Shaping a minibinder against a Mor transcription activator domain

A helix-borne phenylalanine, with leucines and glutamines for neighbours, marked the site in this study. The target was a Mor transcription activator domain-containing protein from Gammaproteobacteria, and its partner was an 86-residue minibinder. However plausible they seem, all structures and binding effects described here were computed, not measured.

Target sequence: MAYRPHIIDAQEILSDEEIICLMPKSFVFVAQLIGIEAALQLIKAYGGTTIFIPSQHGMNINHDITQNISLKNLKLLAAQLGNTTIEVPTGISITVAMRNRMIRNQASKESKAKLARKFDVTVRTIRSVVNGEEKLKMNEDRNLDLFENGGF

Starting binder: MLEELLEKIREIFEKGESPSSIKLEDEELIDKFIKVLEKNGAKVEDELGGKIGFFNIDVKYKGKTYLMSTLKKKKDDKVSAVILIN

A model of the two together, with the target as the first chain:
């Protein structure tokens, strides 16, 4: 059986910064608002689909979304994004990054053929992951000092 | 005024008050702030018919990097925005 990392375990394998870099920018706001753990729960439950955020006035405990995140977090979403539809990312960029991190960590202990079978990928993919630079782009830092040259 | 907004953000960074939020309801101020974000590399993502925009930028202040996530909303010709600072 192929091993596939679970999105909900992302914080055990990747840093919070790495996870944020792998989200669409609209969903970064959601993660900043309700926290990464709750954002990952939304990805797990609704990834690749859309969800409707109710208004704060029409909200109740029986709303379907509360089965996957707390009422507190749904209220936070409703305060800023109530009466809107949110696109929930599939999370594939995150799970691929998790898989690749695990492959790199096991490369010294396992043959490439064994890793390819374990993760259900080609040996070429294993070779590319092990021998290549990690493809995670951290945010490009602009050395922007808000208070040195104005602008922010 | 934009200068007052930037000073408020500076105070949040200086005090280390993270997470913090700032609500804006002045359309002229919001538009000026968004232009500053765009000049510094922020890109809009996921517009909902021009009614919602998201802007993210990393800001360096005294060796620390902060993620500022800005949501702009337009409804019935009213514009508002929320700035989240991590």
């Amino acid at each position: 059986m192929a091993y596939r990392p679970h999105i909900i375990d992302a914080q055990e394998i990747l840093s919070d910064e790495e996870i944020i870099c792998l989200m669409p920018k609209s969903f970064v706001f959601v993660a900043q608002l309700i926290g990464i753990e709750a954002a990952l729960q939304l990805i797990k439950a609704y990834g690749g689909t859309t969800i409707f955020i109710p208004s704060q006035h029409g909200m109740n405990i029986n709303h379907d979304i509360t089965q996957n995140i707390s009422l507190k977090n749904l209220k936070l979403l409703a305060a800023q994004l109530g009466n809107t539809t949110i696109e929930v990312p599939t999370g594939i960029s995150i799970t691929v990054a998790m898989r690749n991190r695990m492959i790199r960590n096991q490369a010294s202990k396992e043959s490439k053929a064994k890793l390819a079978r374990k993760f259900d990928v080609t040996v070429r993919t294993i070779r590319s992951v092990v021998n290549g630079e990690e493809k995670l782009k951290m945010n490009e830092d602009r050395n922007l000092d808000l208070f040195e040259n104005g602008g922010f | 005024m934009l200068e007052e907004l930037l000073e408020k953000i500076r105070e949040i960074f200086e005090k280390g008050e993270s997470p913090s939020s700032i609500k804006l309801e002045d359309e002229e101020l919001i538009d000026k702030f968004i232009k500053v974000l765009e000049k510094n590399g922020a890109k809009v993502e996921d517009e909902l018919g021009g009614k919602i925009g998201f802007f993210n930028i990393d800001v360096k202040y005294k060796g620390k990097t902060y993620l500022m996530s800005t949501l702009k909303k337009k409804k019935d010709d009213k514009v508002s925005a929320v700035i989240l600072i991590n």

That phenylalanine was target F29. The binder's strands lay across it and the nearby Q32, L33, Q80 and L81, while the binder's helices met the target's C-terminal loop at F147 and F152. Every mutation was made in the binder, and each variant was built on and compared with the reference, the best design up to that point.

1. R10Y was predicted to be harmless, with no clear gain. In helix 1, the arginine had rested against target F147. The tyrosine kept that contact, reached target L146 and hydrogen-bonded to the backbone of L144 and L146. However, binder V36, V59 and Y61 lost their contacts with the same loop, which may have cancelled the benefit. The reference stayed unchanged.

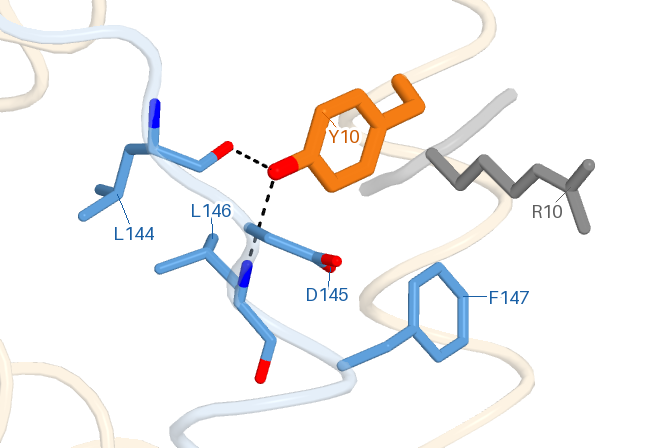
R10Y, with the old side chain gray, the new one orange, and target L144, D145, L146 and F147 blue. Only one of the repeated predictions is pictured each time, with dashes for its possible hydrogen bonds; a bond that most other predictions lack is treated as absent in the text.

2. N40L left predicted affinity about level. This helix 2 asparagine had only grazed target L144, G151 and F152, whereas leucine settled against L144 and F152. A nonpolar side chain suited those neighbours chemically, but the extra packing brought no evident advantage, and N40 was retained.

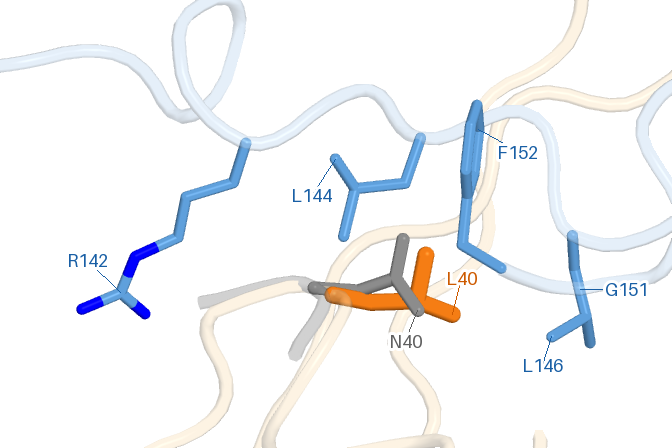
N40L beside target L144, L146, G151 and F152.

3. L84Y produced a large predicted loss. The strand 5 leucine had nestled against target F29, Q32 and L33, and with tyrosine the binder could no longer be placed reliably. A longer, rigid ring with a polar tip probably did not fit that space. The reference kept L84.

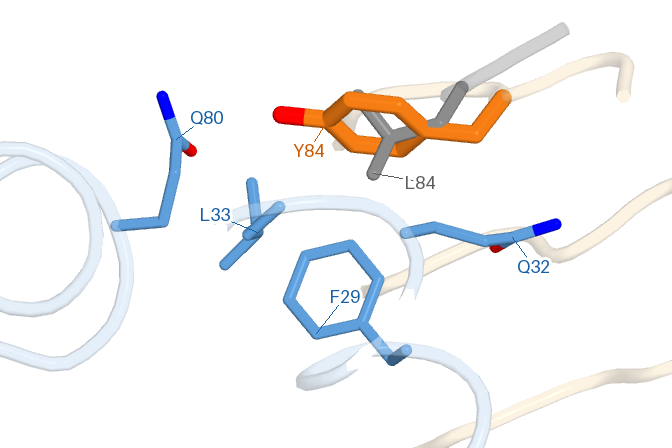
L84Y among target F29, Q32, L33 and Q80.

4. F33N+L37F+L71W was computed to be highly unfavorable. Binder L71, on strand 4, had touched target F29, Q80 and L81, while the helix 2 residues F33 and L37 had no consistent target contact. No dependable complex emerged. Tryptophan may have crowded the interface, or the helix mutations may have disturbed the fold. All were discarded.

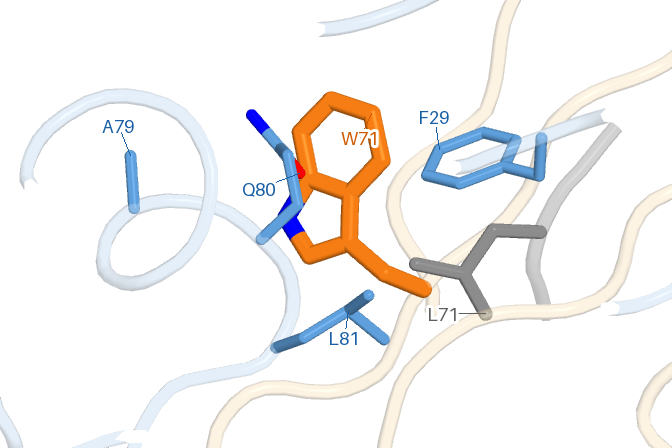
L71W laid onto the earlier design's pose, near target F29, Q80 and L81.

5. L84M made the design less likely to bind, by the model, and was dropped. Leucine's packing against target F29, Q32 and L33 gave way to an uncertain arrangement, although the loss was smaller than with tyrosine. Since methionine is also hydrophobic, the position seemed to favor leucine's compact, branched shape.

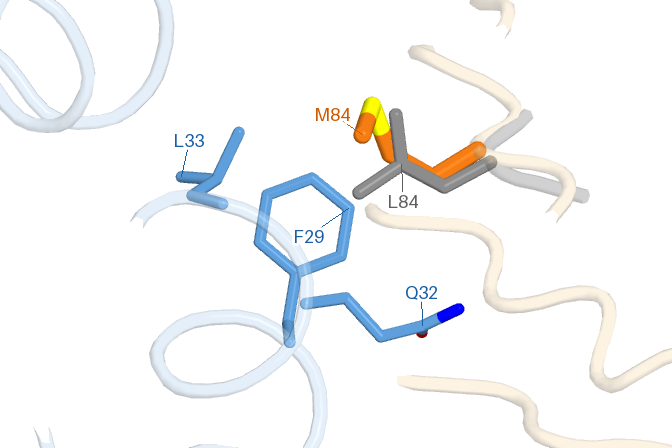
L84M with target F29, Q32 and L33.

6. V82T was predicted to be helpful. Valine on strand 5 had leaned on target Q80. Threonine, nearly the same shape but carrying a hydroxyl, preserved the contact and added a hydrogen bond to that glutamine. The bond plausibly outweighed a lost contact between binder V36 and target F152. This variant became the reference.

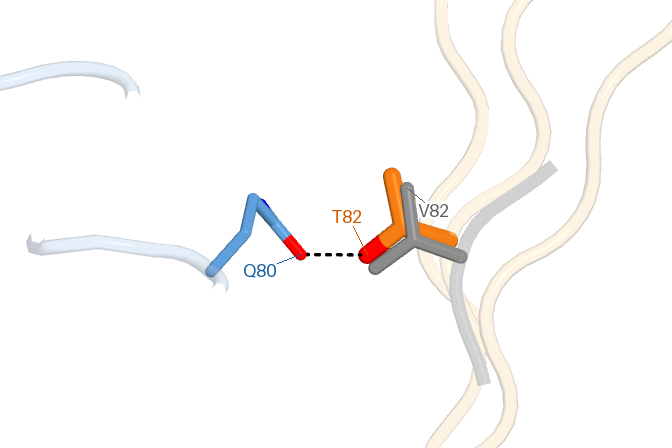
V82T next to target Q80.

7. With K39L+K60H+L71N, predicted affinity fell sharply. Binder K39 in helix 2 had no regular target partner, K60 on strand 3 had shared a backbone hydrogen bond with target L144, and L71 had covered target F29, Q80 and L81. The variant found no convincing placement and was set aside. A polar asparagine on that largely nonpolar patch was a reasonable suspect, though it was not tested alone.

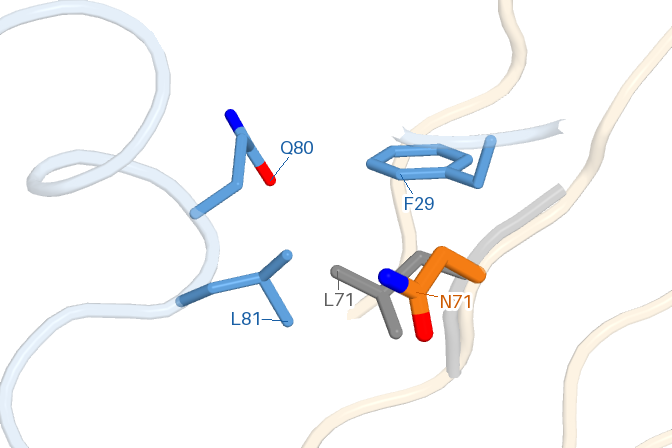
L71N superposed on the earlier design's pose, with target F29, Q80 and L81.

8. N56A gave a large predicted gain. The strand 3 asparagine had touched target V28 and hydrogen-bonded to the backbone of K25. Alanine gave up the bond and packed against both residues. Binder K43 now made a backbone hydrogen bond to target K25, and binder F33 and V36 reached target F152. The smaller side chain may have let the surfaces seat more closely. The mutation joined V82T in the reference.

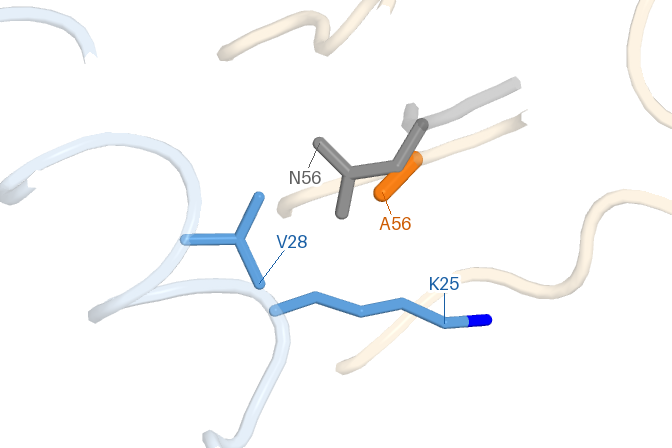
N56A facing target K25 and V28.

9. V59F+L67F+L71I was predicted to be very harmful. On strand 3, V59 had contacted target L146; on strand 4, L67 had met target V28 and Q32, and L71 the patch around F29. The new complex was too uncertain to interpret. The added rings may have overfilled the interface, or isoleucine's different branching may have spoiled the fit. None was kept.

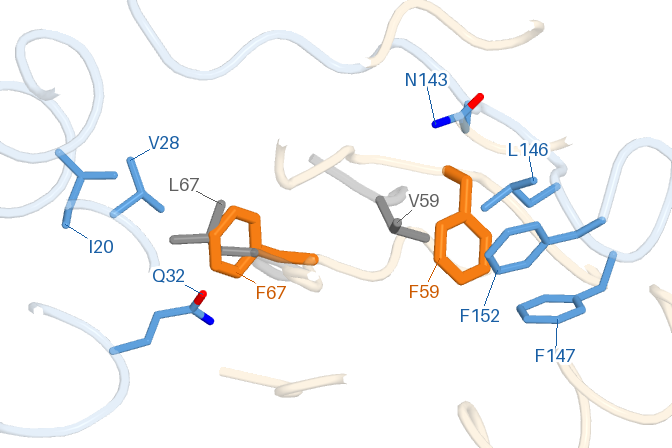
L67F and V59F laid onto the earlier design's pose, near target V28, Q32, L146 and F147.

10. V36F+L48Q+I52L was computed to be favorable. In helix 2, F36 maintained the contact with target F152, although binder F33 lost its own. The loop residue Q48 stayed against target T85 and added a hydrogen bond to its backbone, while L52 on strand 3 took over the contact that L48 had made with target T84. The credit could not be divided, and all three entered the reference.

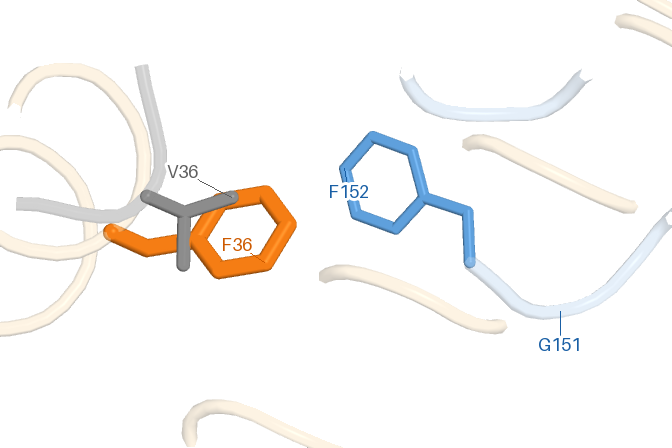
V36F alongside target G151 and F152.

11. K73R was computed to be neutral. The strand 4 lysine had hydrogen-bonded to the backbone of target Q80, and arginine's broader head reached the backbone of G82 as well. Such bonds compete with water, which may be why the addition made little difference. The reference kept lysine.

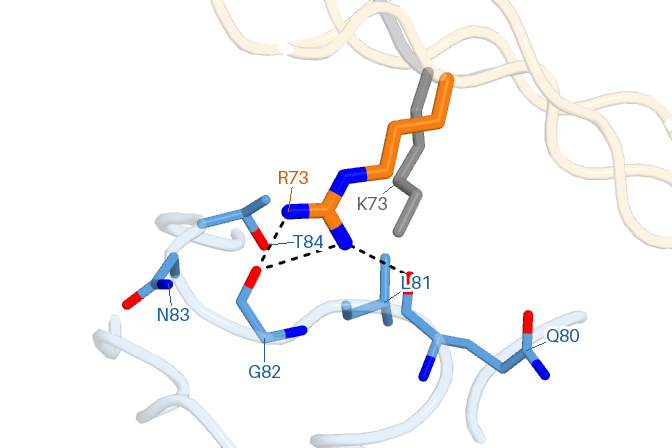
K73R beside the target stretch from Q80 to T84.

12. N40L+I57A+K73R was far less likely to bind, by the model, and was not adopted. Binder N40 had touched target L146, I57 on strand 3 had packed against target L144 and L146, and K73 had bonded to the target Q80 backbone. No trustworthy arrangement remained. N40L, on an earlier reference, and K73R had each been neutral alone, so suspicion fell on the loss of isoleucine's bulk, though a combined effect was possible.

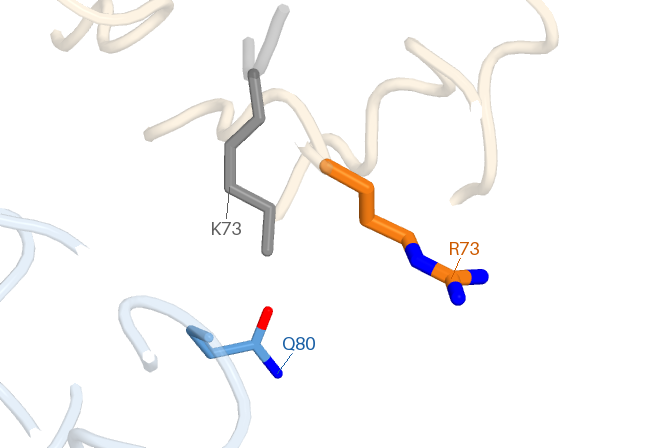
K73R superposed on the earlier design's pose, near target Q80.

13. S69T brought neither a predicted gain nor a loss. Serine on strand 4 had hydrogen-bonded to target Q32. Threonine kept the bond and added packing against target V28, F29 and Q32. The shared hydroxyl appeared sufficient, with the extra methyl merely tolerated, and S69 stayed.

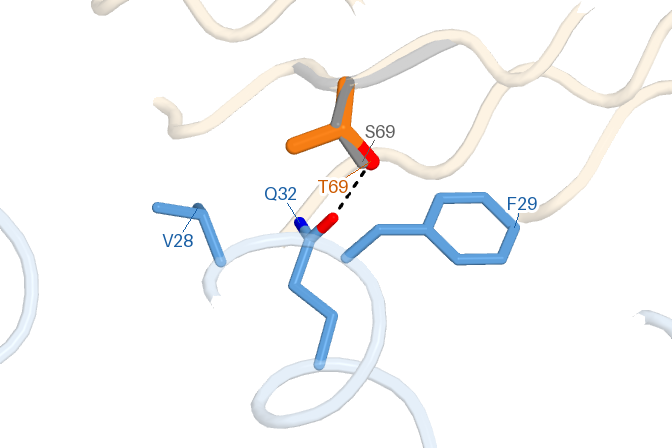
S69T with target V28, F29 and Q32.

14. N40D+E45K+I57K led to a steep predicted loss. Binder E45 on strand 2 had lain against target K25 and bonded to its backbone, while N40 and I57 had contacted leucines of the target's C-terminal loop. The variant had no well-defined position. Charges beside those leucines, or a lysine facing target K25, could each have been costly. The reference stood.

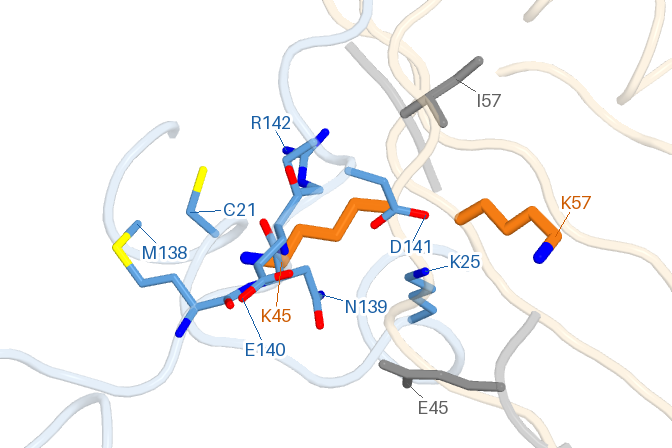
E45K and I57K laid onto the earlier design's pose, with target K25 and M138 through R142.

15. A42V was computed to be strongly unfavorable and was left behind. This loop alanine had only brushed target D141 and L144, and valine brushed D141 alone. Elsewhere, binder E45 lost its hydrogen bond to target K25, A56 lost its packing there, and I57 exchanged target L144 for D141. The branched side chain may have reshaped the binder loop and shifted the surrounding interface.

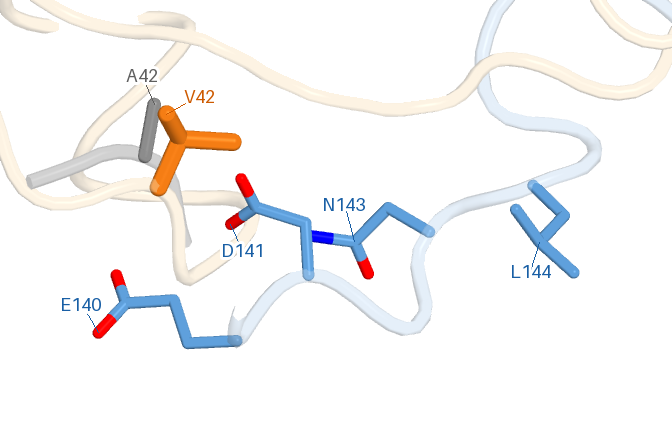
A42V near target E140, D141, N143 and L144.

16. L6T+A42V+K43R lowered predicted affinity. In helix 1, T6 kept leucine's contact with target F152, bonded to its backbone and reached F147 and G151, while V42 packed against target L144. In the binder loop, however, R43 lacked lysine's salt bridge to target E140 and backbone bond to D141. As with A42V alone, binder A56 parted from target K25, and I57 from target L144. These losses apparently dominated, and the reference was unchanged.

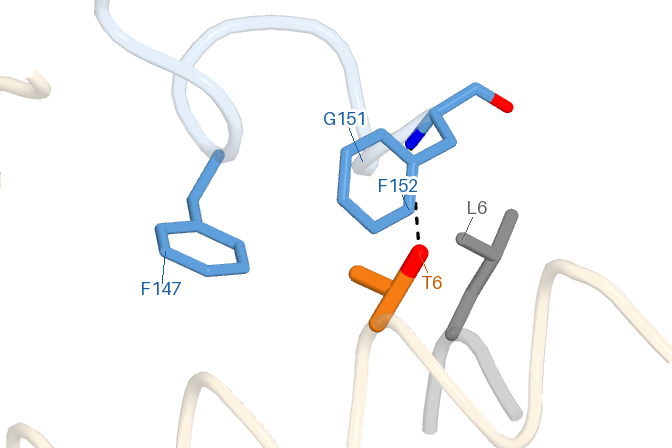
L6T beside target F147, G151 and F152.

17. G41E+E45M+E47R was predicted to be severely harmful. The loop glycine had skimmed target D141 and L144, and glutamate made no lasting contact. On strand 2, M45 still touched target K25 but lost the bond to its backbone, and R47 lost the bond to target S26. Binder K43 also lost its backbone bonds to the target. This thinner polar network probably outweighed any relief of repulsion between binder E47 and target E87. None of the mutations was retained.

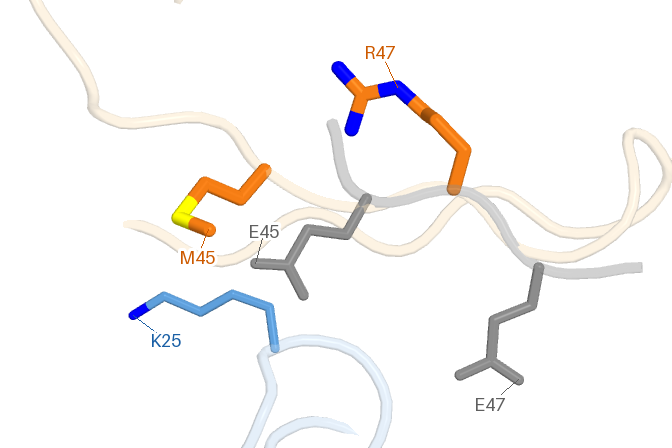
E45M and E47R near target K25, with the old binder laid onto the new pose.

The best design was variant 10, carrying V36F+L48Q+I52L+N56A+V82T. It showed a large predicted gain over the start and a confidently modelled interface.

Final binder: MLEELLEKIREIFEKGESPSSIKLEDEELIDKFIKFLEKNGAKVEDEQGGKLGFFAIDVKYKGKTYLMSTLKKKKDDKVSATILIN

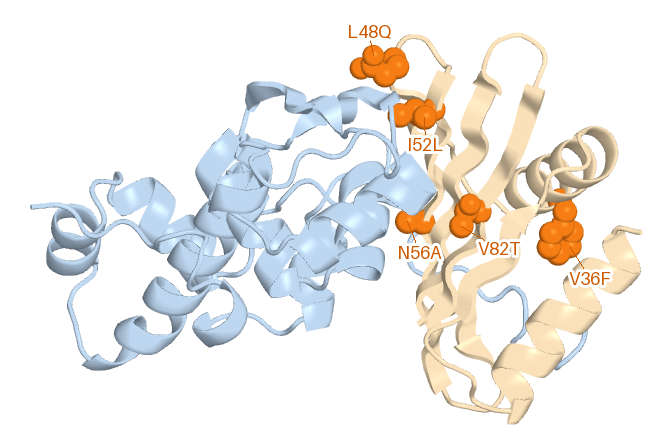
The final complex, with the target pale blue, the binder pale orange and side chains that differ from the start as orange spheres.

Overall, the predictions favored a closely fitted hydrophobic centre, with binder F54, L71 and L84 around target F29 and a small alanine at binder position 56 against target K25 and V28. Beside that centre, they favored small hydroxyl side chains facing glutamines: threonine at 82 for target Q80, and serine or threonine at 69 for target Q32. The target's C-terminal leucines and phenylalanines were met mainly by nonpolar or aromatic binder residues, including L6, F36, I57, V59 and Y61. The preferred polar rim paired binder K43 with target E140, E45 with the K25 backbone, E47 with S26, and Q48 with the T85 backbone, while either lysine or arginine served at binder position 73.

The predictions argued against tyrosine or methionine at binder position 84 and valine at 42. Less directly, because the mutations came in groups, they discouraged replacing L71, shrinking or charging I57, placing rings at 59 and 67, and removing the strand 2 glutamates. Added contacts alone were often not enough, so the predictions favored side chains that suited their partners while leaving the surrounding interface in place.